Designing a minibinder against the copper chaperone PCu(A)C

The target is the copper chaperone PCu(A)C from Betaproteobacteria.

Target sequence: MKNQNMGRRQALQIGLGLGAALVMPSARACEFFTPTLRVTHPWTRVSVKDATTAIVCMKIDQVSKLDRLIGVETPVAEGAEIIGIEGRSGVNLLIFPGQELVLGESGVQLRLVKLTQPLLMARTYAMRLYFEKGGVMDTELNVDYMPA

Starting binder sequence: SELEEKLDELQEIVEQSQSLAKYASKEQRALMFKTAEEVADEIEDNKDLPEYMKDAVKRLRKKNNKMVKEDEANQ

This is the structural model for those sequences.
């Protein structure tokens, strides 16, 4: 009797201890690092019918020195581009020391183009980011269940 | 050259700052403006700096300072 009560309390305490470590999706691969910066929570919406593009959202912070996103590769798209910087094409985005940069669905956007397949609900897709100073970052793109 | 690459970098910093200013917080804008100043200082620290590069840095510094003044006016 007492051991079962102690076991339930201990299991609850152990679960709460693990819960503290699991409060954020950090138990999943949702934070990614290079020597120069952190990328957090790359996500996109589920594809609408016949979608050929997808907007990729993420946060970039802990930027230790001026860096630049110079490339994006993923099996699910033939290319990528930065949208919202006048006169600039392709993937070329400066990232400033100390900056907290949120790439979202408004303003400056990261867009996958020529999708090779629809992006499906509750899936994750490999996505490699290339930083001029920090180098290669292998990330996971999470698909939000809400359509674009 | 390395110096020309730094000048290109300065130009890109200023251009991106102009594009992002309305979407960035005051603190984020200040970081961008500070970065431009630091790169400009690094370029101008070269005693062999060609005159056309001196002129380019001055122009880019003026653009950056204009954004700084606009932020000060907006409080």
């Amino acid at each position: 009797m007492k051991n079962q009560n102690m076991g339930r309390r201990q299991a609850l305490q152990i679960g709460l201890g693990l819960g503290a470590a699991l409060v954020m999706p950090s138990a999943r691969a949702c934070e990614f690092f290079t020597p120069t910066l952190r990328v957090t929570h790359p996500w996109t919406r589920v594809s609408v019918k016949d979608a050929t593009t997808a907007i990729v959202c993420m946060k970039i912070d802990q930027v230790s020195k001026l860096d630049r996103l110079i490339g994006v590769e993923t099996p699910v798209a033939e290319g990528a581009e930065i949208i919202g910087i006048e006169g600039r094409s392709g993937v070329n985005l400066l990232i400033f020391p100390g900056q907290e940069l949120v790439l979202g669905e408004s303003g400056v956007q990261l867009r996958l183009v020529k999708l090779t397949q629809p992006l499906l609900m509750a899936r994750t897709y490999a996505m490699r980011l290339y930083f001029e100073k920090g180098g290669v970052m292998d990330t996971e793109l999470n698909v939000d269940y809400m359509p674009a | 050259s390395e110096l020309e690459e730094k000048l290109d970098e300065l130009q890109e910093i200023v251009e991106q700052s102009q594009s992002l200013a309305k979407y960035a917080s005051k603190e984020q804008r200040a970081l961008m403006f500070k970065t431009a100043e630091e790169v400009a200082d690094e370029i101008e620290d070269n005693k062999d700096l060609p005159e056309y590069m001196k002129d380019a840095v001055k122009r880019l510094r003026k653009k950056n300072n204009k954004m700084v003044k606009e932020d000060e006016a907006n409080q």

The structures and the effects of each substitution are computed predictions, not measurements.

1. Is Q16L predicted to help or harm binding, compared with the template (the best binder so far, here the starting one)? Result: It harms it greatly, and no reliable complex emerges. In the template, Q16 on helix 1 lies against target I85, L93 and L94 and hydrogen-bonds to target R88 and the L94 backbone. Leucine can pack but cannot form those side-chain bonds, which probably explains the loss.

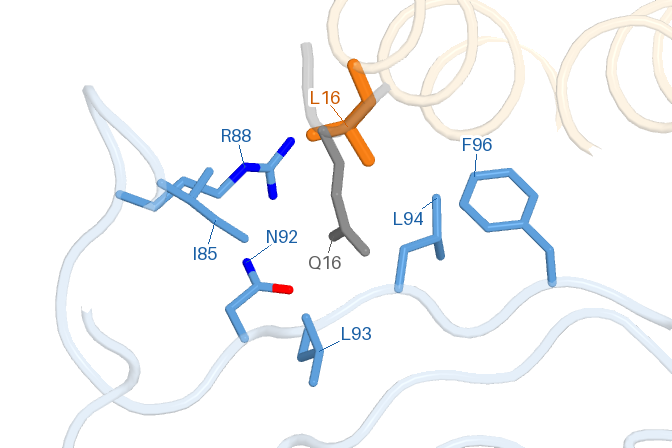
Q16L beside target I85, R88, L93 and L94, with the old side chain gray, the new one orange and target residues blue. Each close-up shows one of several predicted models, with close polar atoms joined by dashes; only those that persist from model to model count as bonds in the text.

2. Do A21M, Q28N and T35H together leave predicted binding unchanged? Result: No, it goes down. On helix 2, N28 keeps the hydrogen bond to the target's E100 backbone and adds contact with Q99, while H35 touches target L66 as well as F96. Binder position 21 makes no lasting contact either way. Binder E9 loses target L66, but the contacts do not clearly explain the decline.

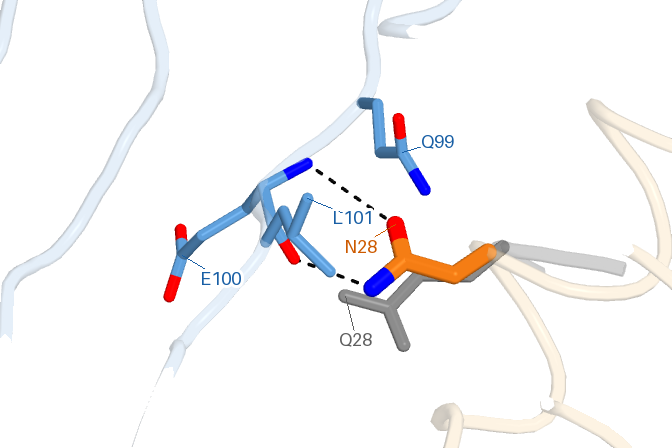
Q28N with target Q99, E100 and L101.

3. Does combining E12K, Q16H and L31S strengthen predicted binding? Result: No, it gets far weaker, with no dependable placement on the target. Binder E12 forms a salt bridge with target R68, which lysine could repel. The mutant also replaces the Q16 amide and shrinks L31, which rests on target G98, so several causes are possible.

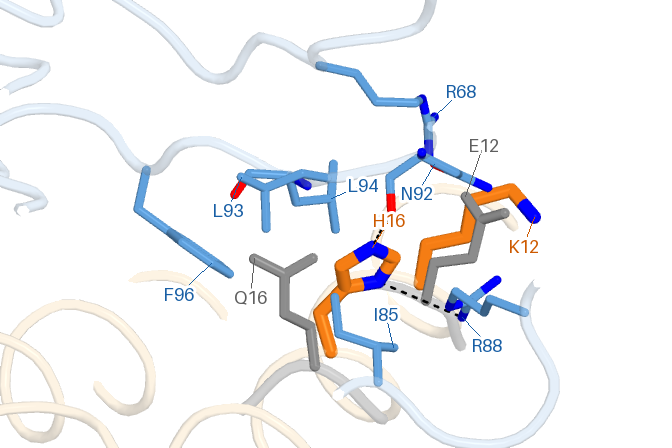
Q16H and E12K near target R68, I85, R88 and L94.

4. Would a mutant with E12I, Q16R and Q28G be expected to bind better or worse than the template? Result: Far worse, and its position is uncertain. Isoleucine cannot pair with the charge of target R68, arginine brings a positive charge near target R88, and glycine removes the side chain lying against target E100. Any of these could contribute.

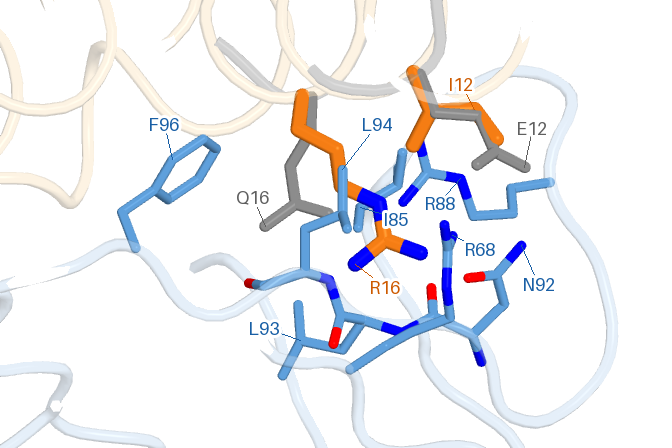
Q16R and E12I laid onto the template's pose, near target R68, R88 and L94.

5. Is Q28R expected to enhance or reduce affinity? Result: Neither, so the template stays. R28 gives up the hydrogen bond to the target's E100 backbone and lies against Q99 and L101 instead. Binder E12 and E15 gain salt bridges to target R88, while binder Q16 switches from R88 to the target's N92 backbone. The gains and losses may cancel.

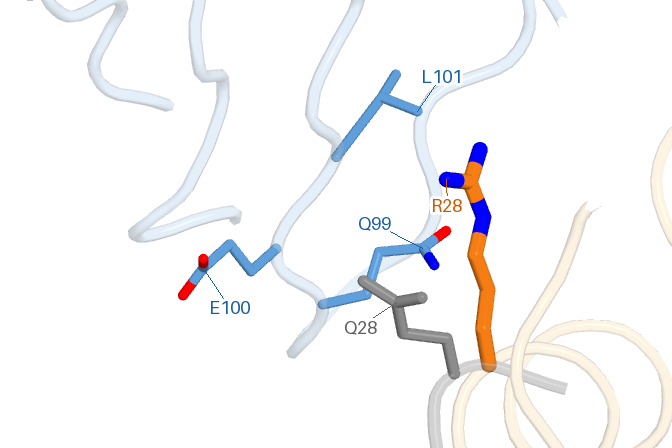
Q28R beside target Q99, E100 and L101.

6. In the prediction, do I13L, L20A and L31F help or harm binding? Result: They harm it badly, leaving no trustworthy complex. All three alter hydrophobic contacts: binder I13 meets target L94 and F96, L20 meets target V108, and L31 meets target G98. Alanine may leave a gap and phenylalanine may crowd the loop, but their effects cannot be separated.

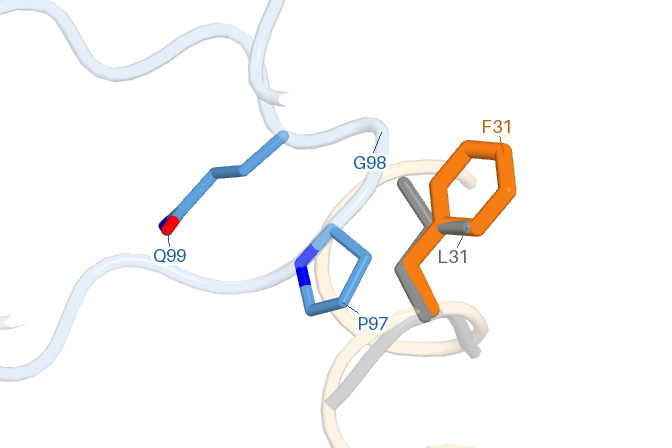
L31F near target P97, G98 and Q99.

7. Is modelled binding unchanged by E9M, Q16I and T35L? Result: No, it falls sharply, and the binder cannot be placed reliably. The substitutions put hydrophobic side chains where the template meets target L66, L94 and F96. Like leucine in mutant 1, isoleucine lacks the hydrogen-bonding amide of Q16, a plausible cause though not an isolated one.

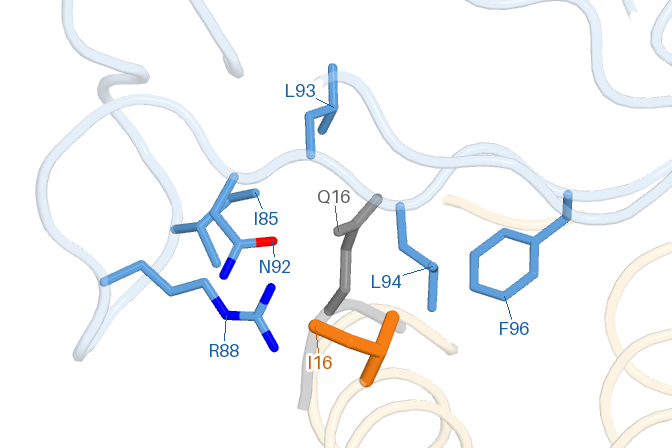
Q16I among target I85, R88, L93 and L94.

8. Do E12M, E15D and M32I strengthen computed binding? Result: No, it stays about the same, and the template is kept. M12 trades the salt bridge for packing against target R68 and L94, which may compensate. The shorter D15 loses a faint contact with target R88, and I32 still meets target F96. The salt bridge from position 12 therefore looks dispensable in this combination.

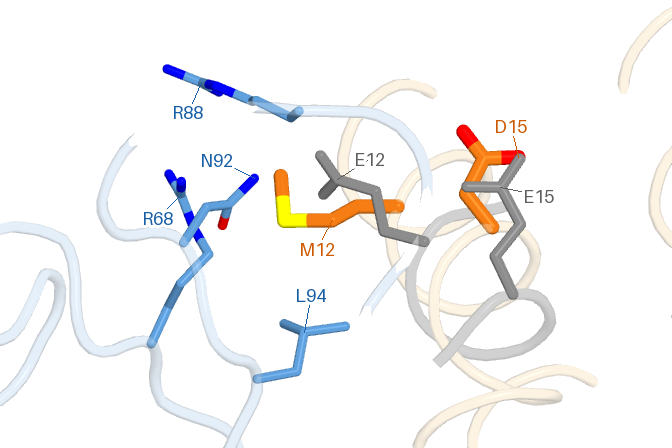
E12M and E15D with target R68, R88 and L94.

9. Would the E12F, Y23F and T35M mutant be predicted to bind better or worse than the template? Result: Much worse, without a credible binding arrangement. A rigid ring at 12 may fit beside target R68 less easily than flexible methionine. However, binder loop residue 23, against target G107, also loses its hydroxyl, and residue 35 grows beside target F96.

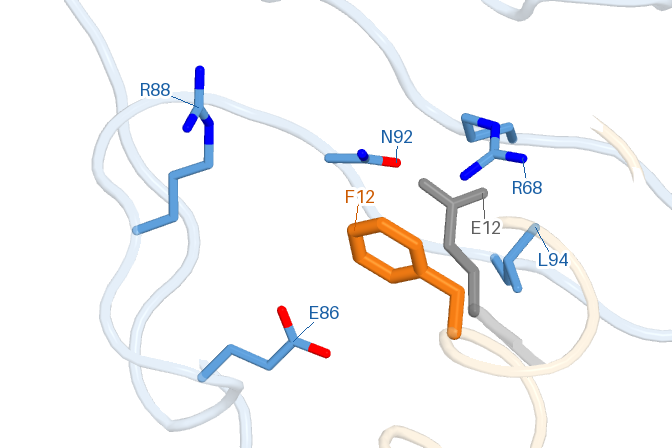
E12F near target R68, R88 and L94.

10. Are E12W, M32L and T35S expected to raise or lower affinity? Result: They are expected to lower it greatly, and the binder's placement is unresolved. Tryptophan puts a still larger ring in place of the acid that pairs with target R68. The other substitutions both reshape the surface that helix 2 offers target F96, so the ring may not be responsible.

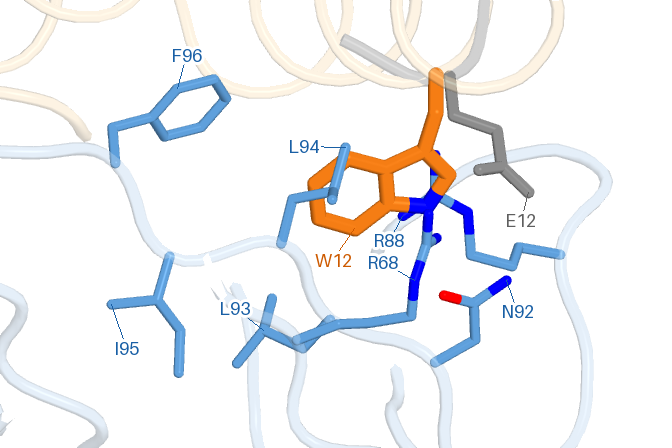
E12W laid onto the template's pose, near target R68, R88 and L94.

11. Does I13F help or harm predicted binding? Result: It harms it. F13 keeps target F96 but exchanges L94 for Q99. Although binder E12 gains contacts, binder Q28 loses its hydrogen bond to the target's E100 backbone and binder L31 leaves target G98. The larger ring may be nudging helix 2 off that loop.

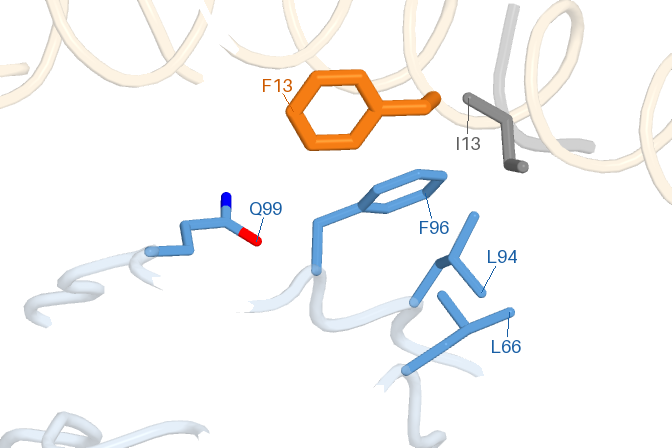
I13F with target L94, F96 and Q99.

12. Do E12M, L31F and M32Q leave expected binding where it is? Result: No, it drops steeply, and no convincing complex forms. Because E12M is tolerated in mutant 8, suspicion falls more on the others. Phenylalanine at 31, shared with mutant 6, may be too bulky against target G98, and polar glutamine at 32 may suit target F96 less well than methionine.

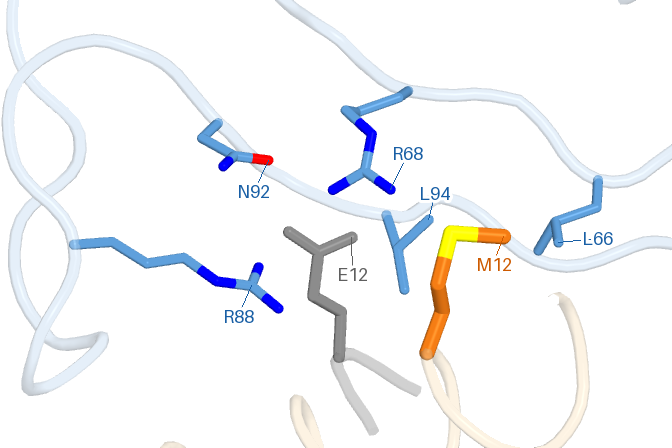
E12M near target R68, R88 and L94.

13. Does S17D strengthen modelled binding? Result: No, it becomes far weaker. Both serine and aspartate only graze target F96, and binder L31 even gains contact with target Q99, so the contacts do not explain this. One possibility is the cost of bringing a charge near a hydrophobic surface; another is that aspartate destabilizes helix 1.

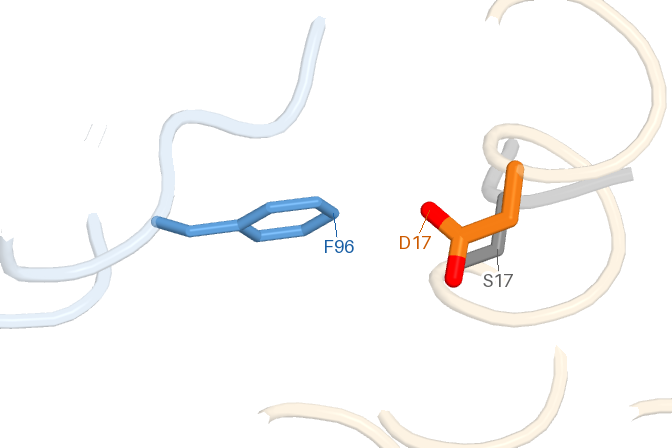
S17D beside target F96.

14. Would the L20F mutant be expected to bind better or worse than the template? Result: Better, and it becomes the template. Leucine at this helix 1 position reaches target V108, whereas phenylalanine also reaches L93 and L101 on the target's strands. The ring probably fills this hydrophobic patch more completely. Binder E12 also gains packing against target R88 and a hydrogen bond to N92.

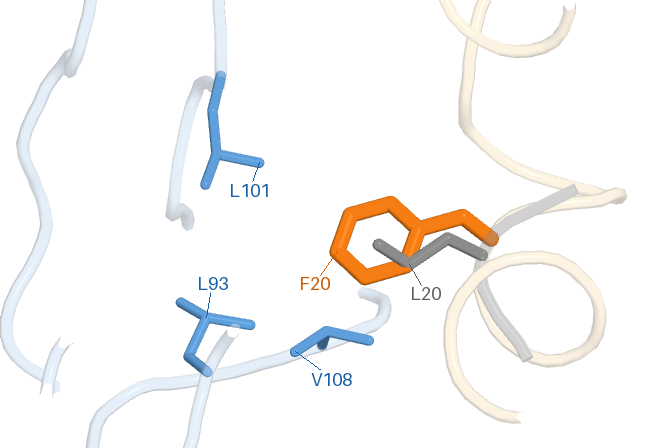
L20F with target L93, L101 and V108.

15. Are Q16R, F20Y and L31V together expected to enhance or reduce affinity? Result: They are expected to reduce it severely, with no reliable docking. Arginine again displaces the Q16 amide near target R88, tyrosine adds a hydroxyl at the hydrophobic patch, and valine shortens the reach toward target G98. With Q16 also replaced, this says little about tyrosine itself.

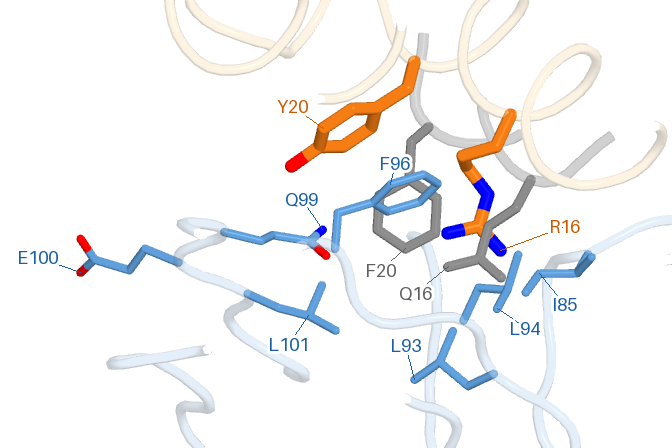
Q16R and F20Y near target I85, L93, L94 and L101.

16. Are E9L, E27R and Q28D predicted to help or harm binding? Result: They help, and all three enter the template. On helix 1, L9 keeps target L66 and adds L94, a natural match among leucines. On helix 2, R27 hydrogen-bonds to the target's G98 backbone, where glutamate had no stable contact. D28 lies against target Q99 but loses the bond to the E100 backbone. No single substitution can be given the credit.

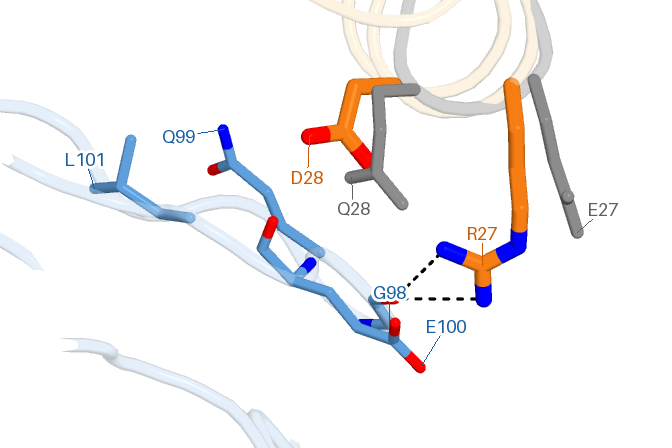
Q28D and E27R along target G98, Q99 and E100.

17. Do Y23T, L31I and M67L leave computed binding unchanged? Result: No, it goes up, and this mutant becomes the template. I31 keeps target G98 and swaps Q99 for the hydrophobic F96. T23 only brushes target S106 and G107, and binder residue 67, on helix 3, stays out of contact. Binder S19 and D28 gain hydrogen bonds to the target backbone at G84 and E100, respectively. The combination may seat the helices better.

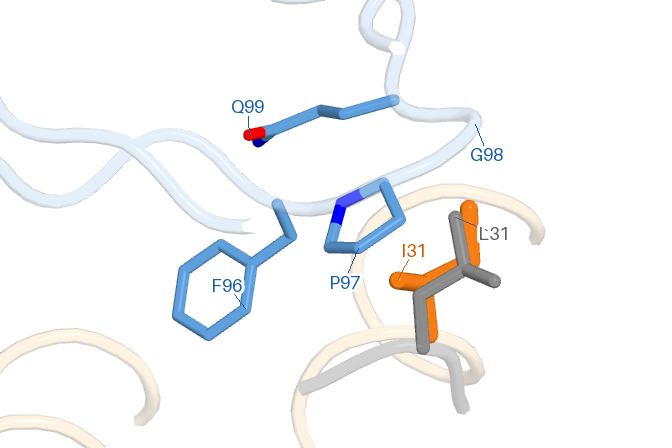
L31I beside target F96, G98 and Q99.

18. Does I13L strengthen predicted binding? Result: No, it gets weaker. In this template I13 touches target F96, and leucine keeps that contact while adding target L94. The contacts thus fail to explain the decline. Since phenylalanine also does worse here, the particular branched shape of isoleucine may matter.

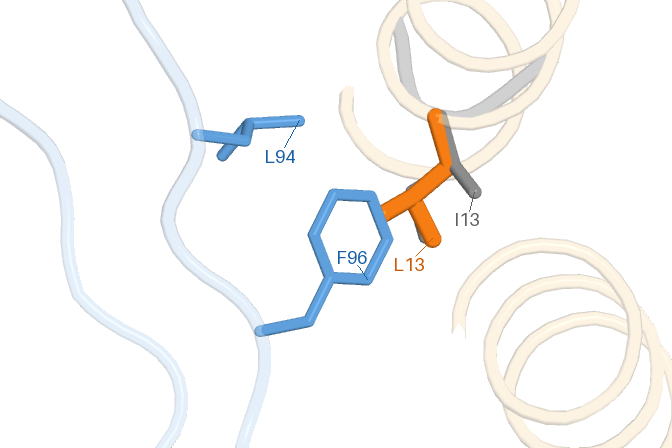
I13L with target L94 and F96.

19. Would a mutant with I13L, F20N and R27E be expected to bind better or worse than the template? Result: Far worse, with no well-defined complex. I13L is already unfavorable alone. Asparagine replaces the ring against target L93, L101 and V108 with a small polar group, and glutamate cannot donate the hydrogen bond that R27 gives the target's G98 backbone. Each could add to the loss.

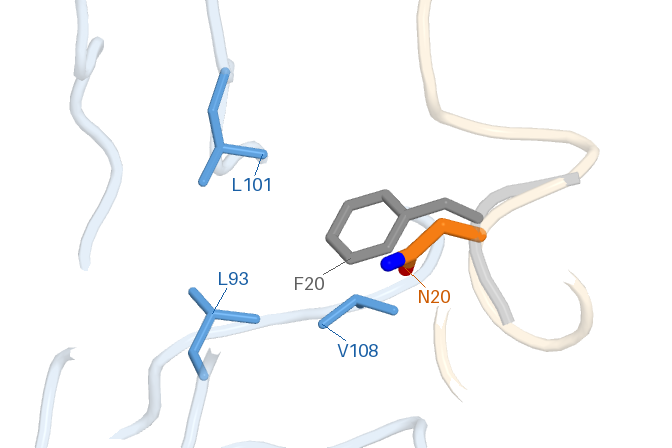
F20N laid onto the template's pose, near target L93, L101 and V108.

The best design overall is mutant 17, which carries E9L, L20F, Y23T, E27R, Q28D, L31I and M67L. It is predicted to bind far better than the starting binder, and its interface is modelled with confidence.

Final binder sequence: SELEEKLDLLQEIVEQSQSFAKTASKRDRAIMFKTAEEVADEIEDNKDLPEYMKDAVKRLRKKNNKLVKEDEANQ

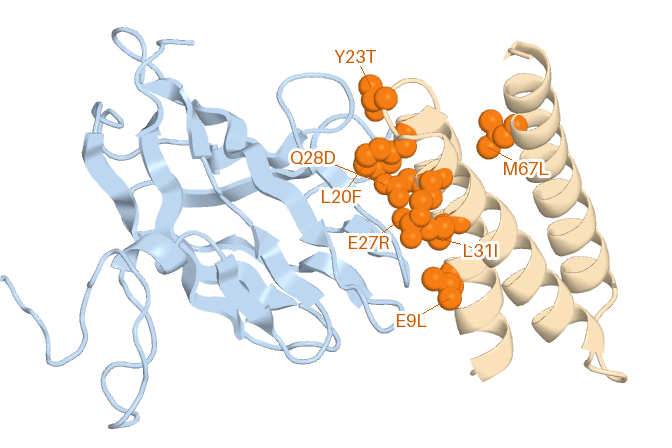
The final complex, with the target pale blue, the binder pale orange and the side chains that differ from the start as orange spheres.

What does this target want from a binder? On helix 1, the predictions favor glutamine at 16, hydrogen-bonding to target R88 and the L94 backbone, with hydrophobic side chains around it. Phenylalanine at 20 covers target L93, L101 and V108 and is the only improvement traced to a single substitution. Isoleucine suits position 13 against target F96, and leucine at 9 meets target L66 and L94. Binder E12 and E15 pair with target R68 and R88, although a mutant with M12 and D15 holds its own.

On helix 2, the favored design surrounds target F96 with I31, M32 and T35, while R27 and D28 hydrogen-bond to the target backbone at G98 and E100. The choices at 9, 27, 28 and 31 are supported only as parts of combinations.

The predictions argue against leucine at 16, leucine or phenylalanine at 13, and aspartate at 17. Other replacements of Q16, aromatic rings at 12 or 31, and alanine or asparagine at 20 also look risky, though each appears only alongside other substitutions.